# Nanobody swaps against a DUF1330 domain

The target is a DUF1330 domain-containing protein from Clostridia.

Target sequence: MEVDVLSLDINVEEFRKFKKSEDQGPVVMLNLLKFKPDGGAQRYGRYASQVEKMVTDRGGKTVYAGLAGELLTGSEEWDAVLLVRYPSRQAFLDMIKSAEYQKAHKDREAALERAVLYETRPGDLRSMGV

Starting nanobody, numbered sequentially along its chain: QVQLVESGGGLVQAGGSLRLSCTASGYPFKPLIMAWYRQAPGKERELVAAIGTSGSTKYADSVKGRFTISRDNTKNTVSLQMDSLKPEDTAVYYCNAQLFSFRTYRVSQFWGQGTQVTVSS

Folding the sequences together gives this model.
Amino acid sequence: MEVDVLSLDINVEEFRKFKKSEDQGPVVMLNLLKFKPDGGAQRYGRYASQVEKMVTDRGGKTVYAGLAGELLTGSEEWDAVLLVRYPSRQAFLDMIKSAEYQKAHKDREAALERAVLYETRPGDLRSMGV
Amino acid sequence: QVQLVESGGGLVQAGGSLRLSCTASGYPFKPLIMAWYRQAPGKERELVAAIGTSGSTKYADSVKGRFTISRDNTKNTVSLQMDSLKPEDTAVYYCNAQLFSFRTYRVSQFWGQGTQVTVSS
């Protein structure tokens, strides 16, 4: 079920390690998004408007969202960057296995030409300037 | 707030070519998803071609292999090269821009005023 929801292109070994992690701390999910040119952004909007509540209901929060501007170095083009914090890996897992998320995820699959979902472990930014 | 100005329409013989151009202003060009639509008299407006911010494309089946969409991010333009034109390509062609907003989760659409393409037999 969880593998089916994220996509057929899931990195299965990475996902297994994610699920097995004993780190109880928060995670920030990096999303890099490339919209399909024919209606992809509209379909992503339907997905995102539904999922925002699913995230906040589980203690998560979108901490950054932005459209890509000029690519100043590098060669990979993306349309948008989204960072979503979850209070734990389990909060993310509980969301993606829910029936409501599984329904909404169809719009995400229909919206994107390609995407990256990368788990990150947030640093303590509040201590950096104190 | 995005303004779009098309050019390049006109009358052409069947089998001929035209190149349409559209210049965007009033907002940064790169995040815009650009497209060409067309509308023949008495018909609904239909997608001809779309191009994403990094150049991925989609074409209507009726124009694949004959039309090429491209964008120039330095000149803020999107172009449609139309080759092997047929009388059924006769229509008003509209430049379209789409902008997604994370604030509303909606897409704003912006339209040019259109340029007439007439293909005679």

All structures and outcomes here come from computer prediction, and no binding was measured.

## CDR3 against helix and strands

Problem: Is swapping binder tyrosine 105 to serine predicted to cost affinity?

Solution: Yes, a great deal. Tyr105 lies along the target's helix at Gly45, Ala48, Ser49 and Glu52, hydrogen-bonding to the last. The mutant cannot be placed reliably, perhaps because serine is too short to cover that surface.

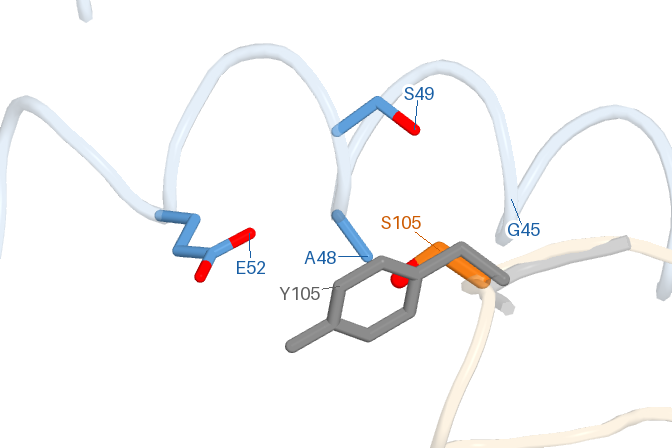
Tyrosine 105 (gray) to serine (orange), with target Gly45, Ala48, Ser49 and Glu52 in blue. These views use one predicted model apiece and draw its polar contacts as dashes; the text counts only contacts that most of the models share.

Problem: What is the likely effect of phenylalanine 102 to isoleucine?

Solution: A predicted loss in binding. Isoleucine keeps the ring's contacts with target Ala65, Gly66, Leu67 and Leu82 but misses Ala80, and binder Lys30, Leu47 and Thr53 also lose contacts. Branching near the backbone may fit poorly here.

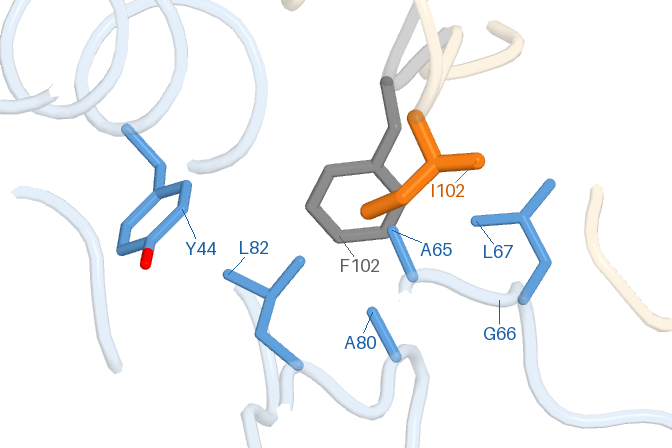
Phenylalanine 102 to isoleucine, with target Ala65, Gly66, Leu67, Ala80 and Leu82.

## CDR1 and CDR2 beside the target's loops

Problem: What would you expect from serine 54 to tyrosine?

Solution: Expect weaker binding. Ser54 hydrogen-bonds to target Lys34 and rests against Glu77. Tyrosine leaves the binder's position uncertain, suggesting too much bulk for this polar spot.

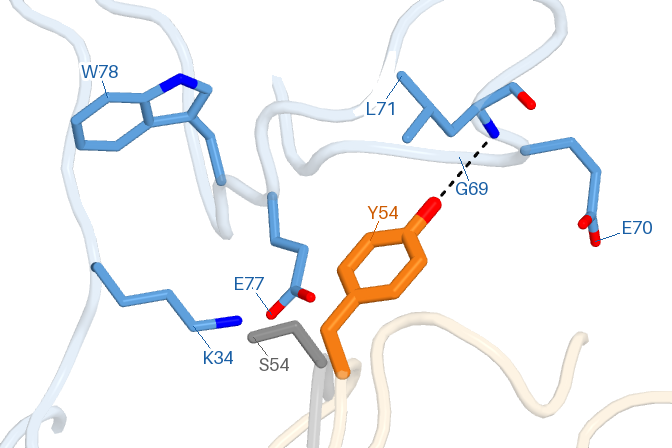
Serine 54 to tyrosine, with target Lys34, Glu70, Glu77 and Trp78.

Problem: Does isoleucine 33 to alanine lower the predicted affinity?

Solution: Yes. Ile33 meets hydrophobic target residues Phe35 and Pro37, while alanine, probably too short, makes no consistent contact. Binder Thr53 and Ser54 also lose some packing.

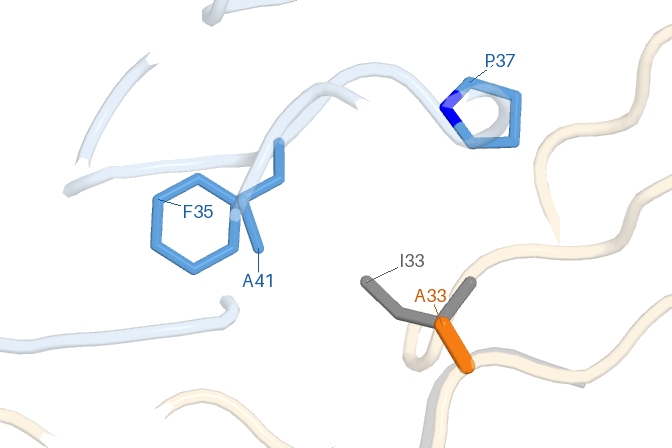
Isoleucine 33 to alanine, with target Phe35 and Pro37.

Problem: What does proline 31 to tyrosine likely do?

Solution: It is predicted to strengthen binding, and this mutant becomes the parent sequence. Proline touches only target Leu67, whereas tyrosine also covers Gly69, and binder Ser54 gains a hydrogen bond to target Asp79. These gains apparently outweigh binder Lys30 losing its hold on target Gly69, Glu70 and Glu77.

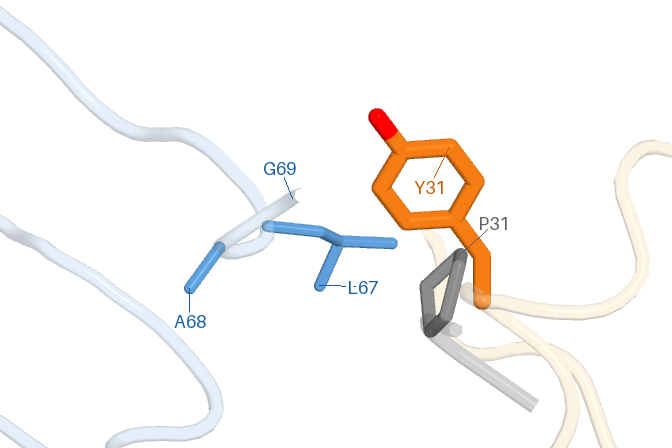
Proline 31 to tyrosine, with target Leu67, Ala68 and Gly69.

## Strand contacts in CDR3 and CDR2

Problem: What would you expect from phenylalanine 102 to tryptophan?

Solution: Expect roughly unchanged binding, so the parent sequence keeps phenylalanine. Tryptophan gives up target Leu67, reaches Leu33 and Tyr44, and hydrogen-bonds to the Gly66 backbone. The site seems to have room for a larger ring without rewarding it.

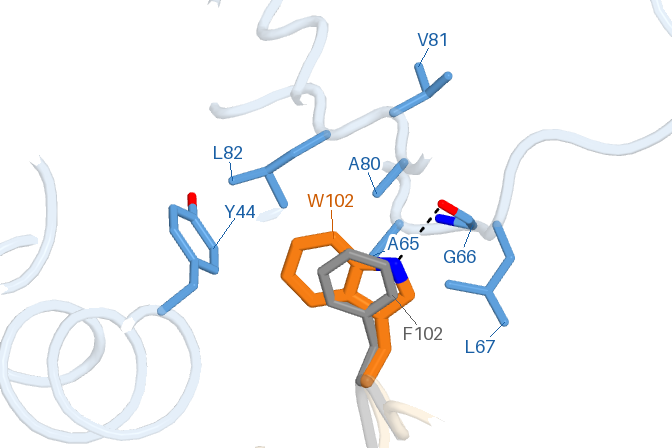
Phenylalanine 102 to tryptophan, with target Tyr44, Gly66, Leu67, Ala80 and Leu82.

Problem: Is serine 56 to phenylalanine predicted to bind less well than the parent sequence?

Solution: Yes. Serine's hydrogen bond to target Glu113 gives way to a ring pressed against Lys34 and Glu113. These charged residues probably prefer a hydroxyl as their neighbour.

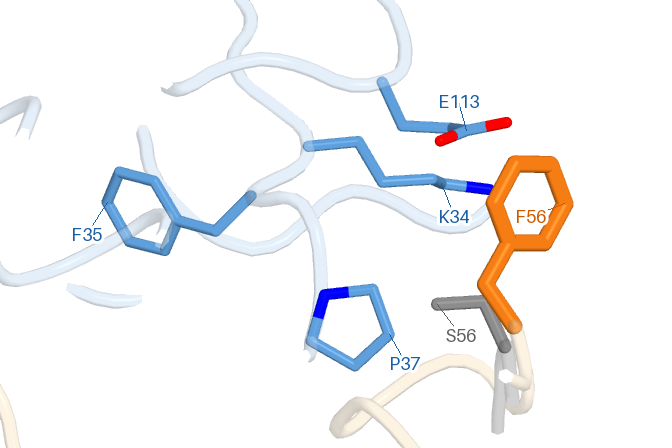
Serine 56 to phenylalanine, with target Lys34 and Glu113.

## The helix face and the patch around target Leu67

Problem: What is the likely effect of valine 107 to isoleucine?

Solution: A large loss in predicted binding. Valine sits against target Ala41 and Gln42, and with one extra carbon the complex has no dependable arrangement. Space here may be tight.

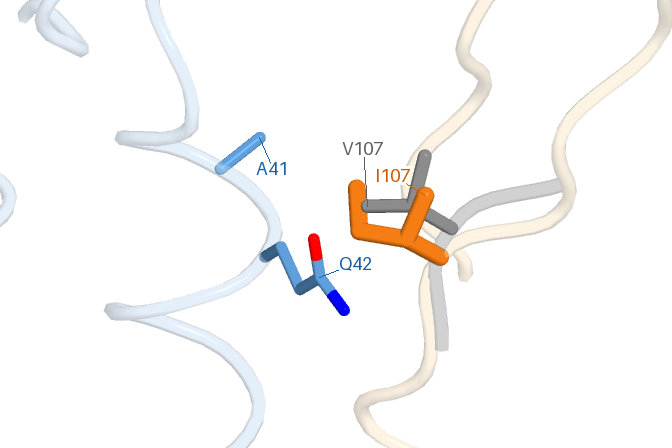
Valine 107 to isoleucine, with target Ala41 and Gln42.

Problem: What would you expect from tyrosine 31 to threonine?

Solution: Expect much weaker binding. Tyrosine spans target Leu67 and Gly69, but the threonine mutant finds no convincing position. Threonine has neither tyrosine's broad face nor proline's rigidity, which may explain why it does so poorly.

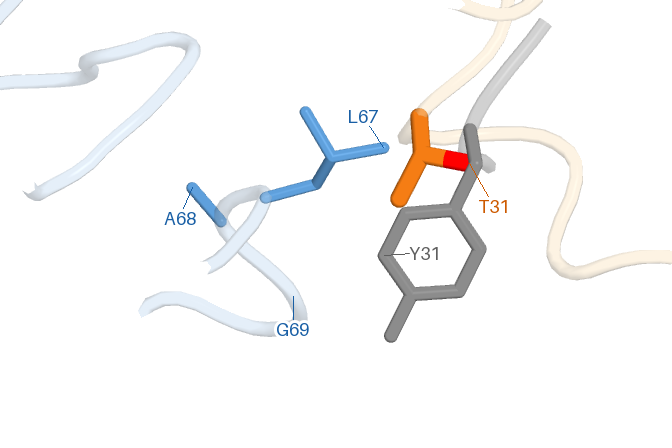
Tyrosine 31 to threonine, with target Leu67 and Gly69.

Problem: Does valine 107 to threonine reduce the modelled affinity?

Solution: Yes. Threonine touches the same target residues, Ala41 and Gln42, and binder Tyr105 gains a hydrogen bond to target Glu52, so the contacts do not explain the loss. Together with the isoleucine mutant, this suggests that both valine's size and its nonpolar character matter.

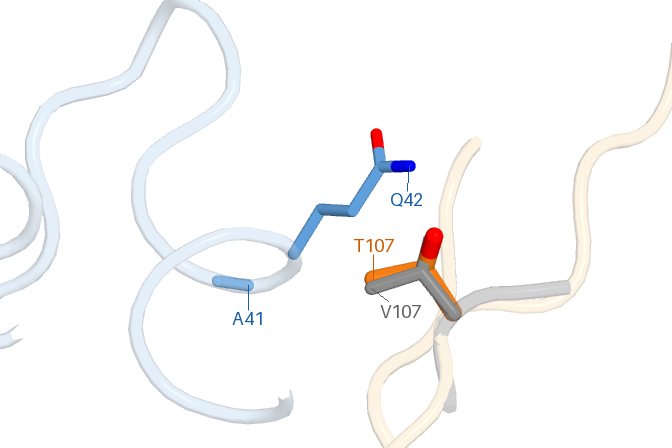
Valine 107 to threonine, with target Ala41 and Gln42.

Problem: What does phenylalanine 100 to leucine likely do?

Solution: It is predicted to weaken binding sharply, despite a new salt bridge from binder Lys30 to target Glu70. The ring lies against target Ala41 and Gly45, while leucine touches only Phe35. A flat face probably fits these small helix residues better.

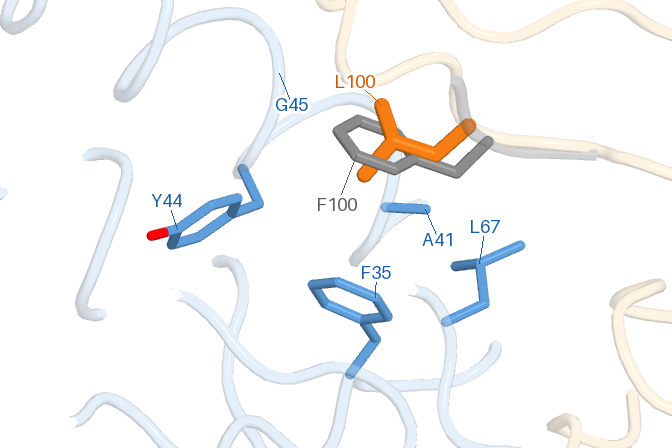
Phenylalanine 100 to leucine, with target Phe35, Ala41, Tyr44 and Gly45.

## CDR2 near target Pro37 and Asp79

Problem: What would you expect from threonine 53 to arginine?

Solution: Expect much stronger binding, making this mutant the parent sequence. Threonine hydrogen-bonds to target Asp79. Arginine lies against that aspartate, forms a salt bridge with it, and hydrogen-bonds to the backbones of Ala68 and Asp79. Its reach and positive charge seem well matched to this acidic site. Binder Lys30 also pairs with target Glu70, though binder Ser54 loses its bond to Asp79.

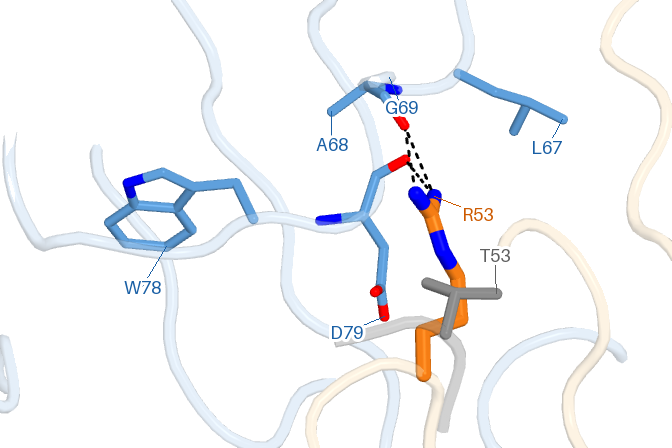
Threonine 53 to arginine, with target Ala68, Gly69, Trp78 and Asp79.

Problem: Is alanine 50 to methionine predicted to cost affinity?

Solution: Yes, heavily. Methionine keeps alanine's contact with target Pro37 and adds Asp38, but binder Ile33 loses both Phe35 and Pro37 on the target. The longer side chain may wedge the surfaces apart.

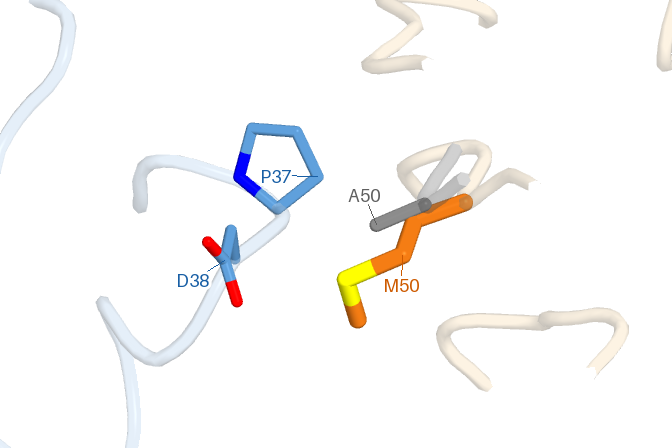
Alanine 50 to methionine, with target Pro37 and Asp38.

Problem: What is the likely effect of glycine 52 to aspartate?

Solution: A steep loss in computed binding. Glycine only grazes target Pro37. Aspartate forms a salt bridge with target Lys34 but brings negative charge close to Asp79 and Glu113. Binder Arg53 trades its bonds to Asp79 for backbone bonds to target Gly69 and Trp78. Repulsion and the broken arginine pairing probably outweigh the new bridge.

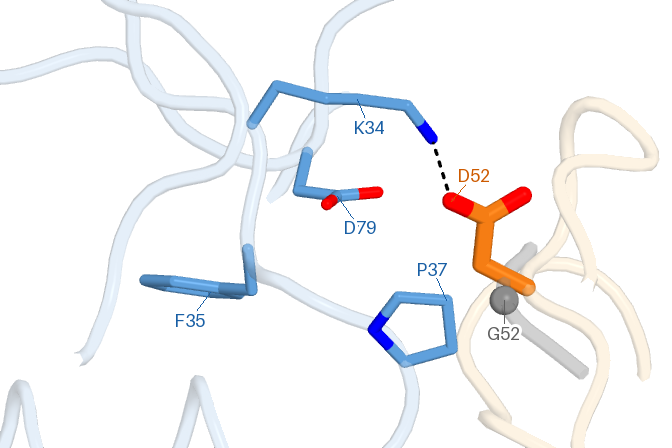
Glycine 52 to aspartate, with target Lys34, Pro37 and Asp79.

## The strands around target Asp79 and Ala80

Problem: What would you expect from phenylalanine 102 to leucine?

Solution: Expect about the same binding, so phenylalanine stays. Leucine keeps target Ala65, Gly66 and Ala80 and adds Leu67, while binder Tyr105 loses contact with target Glu52. A ring seems unnecessary here. Like phenylalanine and tryptophan, leucine branches farther from the backbone than isoleucine does.

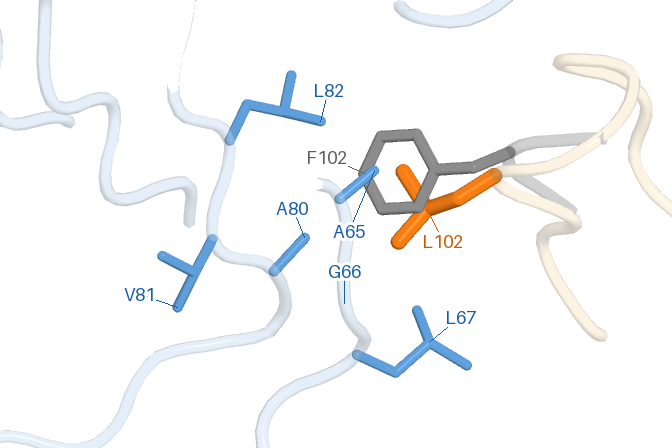
Phenylalanine 102 to leucine, with target Ala65, Gly66, Leu67 and Ala80.

Problem: Does arginine 53 to tryptophan lower the predicted affinity?

Solution: Yes, greatly. Tryptophan touches target Phe35, Leu67 and Asp79 but forfeits arginine's salt bridge and backbone hydrogen bonds, and binder Ile33 loses its contacts. Bulk alone apparently cannot replace charge and hydrogen bonding.

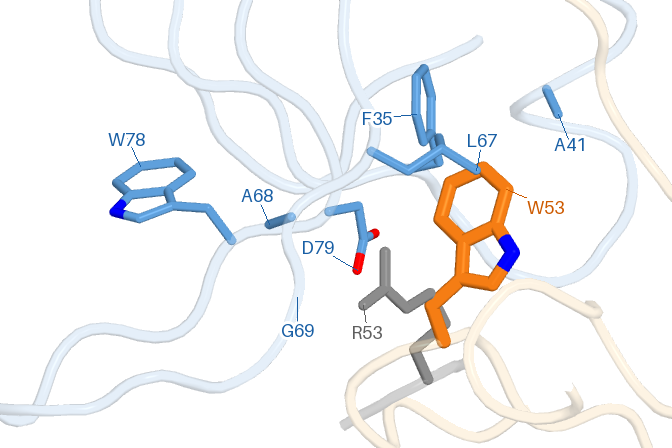
Arginine 53 to tryptophan, with target Phe35, Leu67, Ala68 and Asp79.

## What this target wants

The best design carries two swaps, proline 31 to tyrosine and threonine 53 to arginine. It is predicted to bind far better than the start, with moderate confidence in the modelled interface.

Final sequence: QVQLVESGGGLVQAGGSLRLSCTASGYPFKYLIMAWYRQAPGKERELVAAIGRSGSTKYADSVKGRFTISRDNTKNTVSLQMDSLKPEDTAVYYCNAQLFSFRTYRVSQFWGQGTQVTVSS

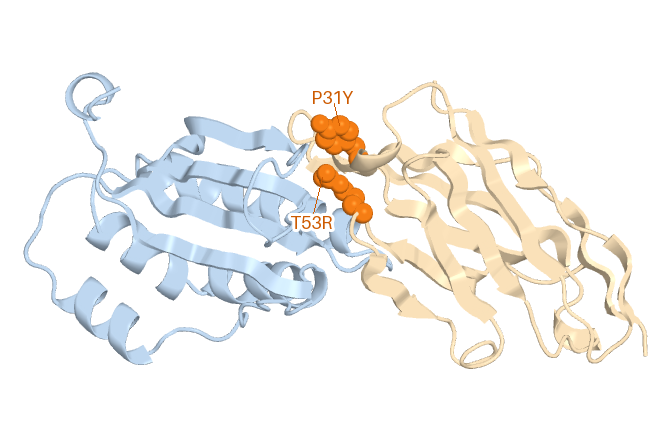
The final complex, with the target pale blue, the binder pale orange and the changed side chains as orange spheres.

In CDR1 and CDR2, the predictions favor Arg53 against target Asp79, Tyr31 over target Leu67 and Gly69, and hydrophobic Ile33 against target Phe35 and Pro37. Among the swaps tried, binder positions 50, 52, 54 and 56 do best with their small residues, the two serines supplying hydrogen bonds.

In CDR3, they favor aromatic Phe100 and Tyr105 along the target's helix, with compact, nonpolar Val107 beside them. Binder position 102 accepts phenylalanine, tryptophan or leucine against the strands.

They disfavor isoleucine at 102, smaller replacements for the aromatic residues on the helix, hydrophobic bulk in CDR2, and negative charge near target Asp79 and Glu113.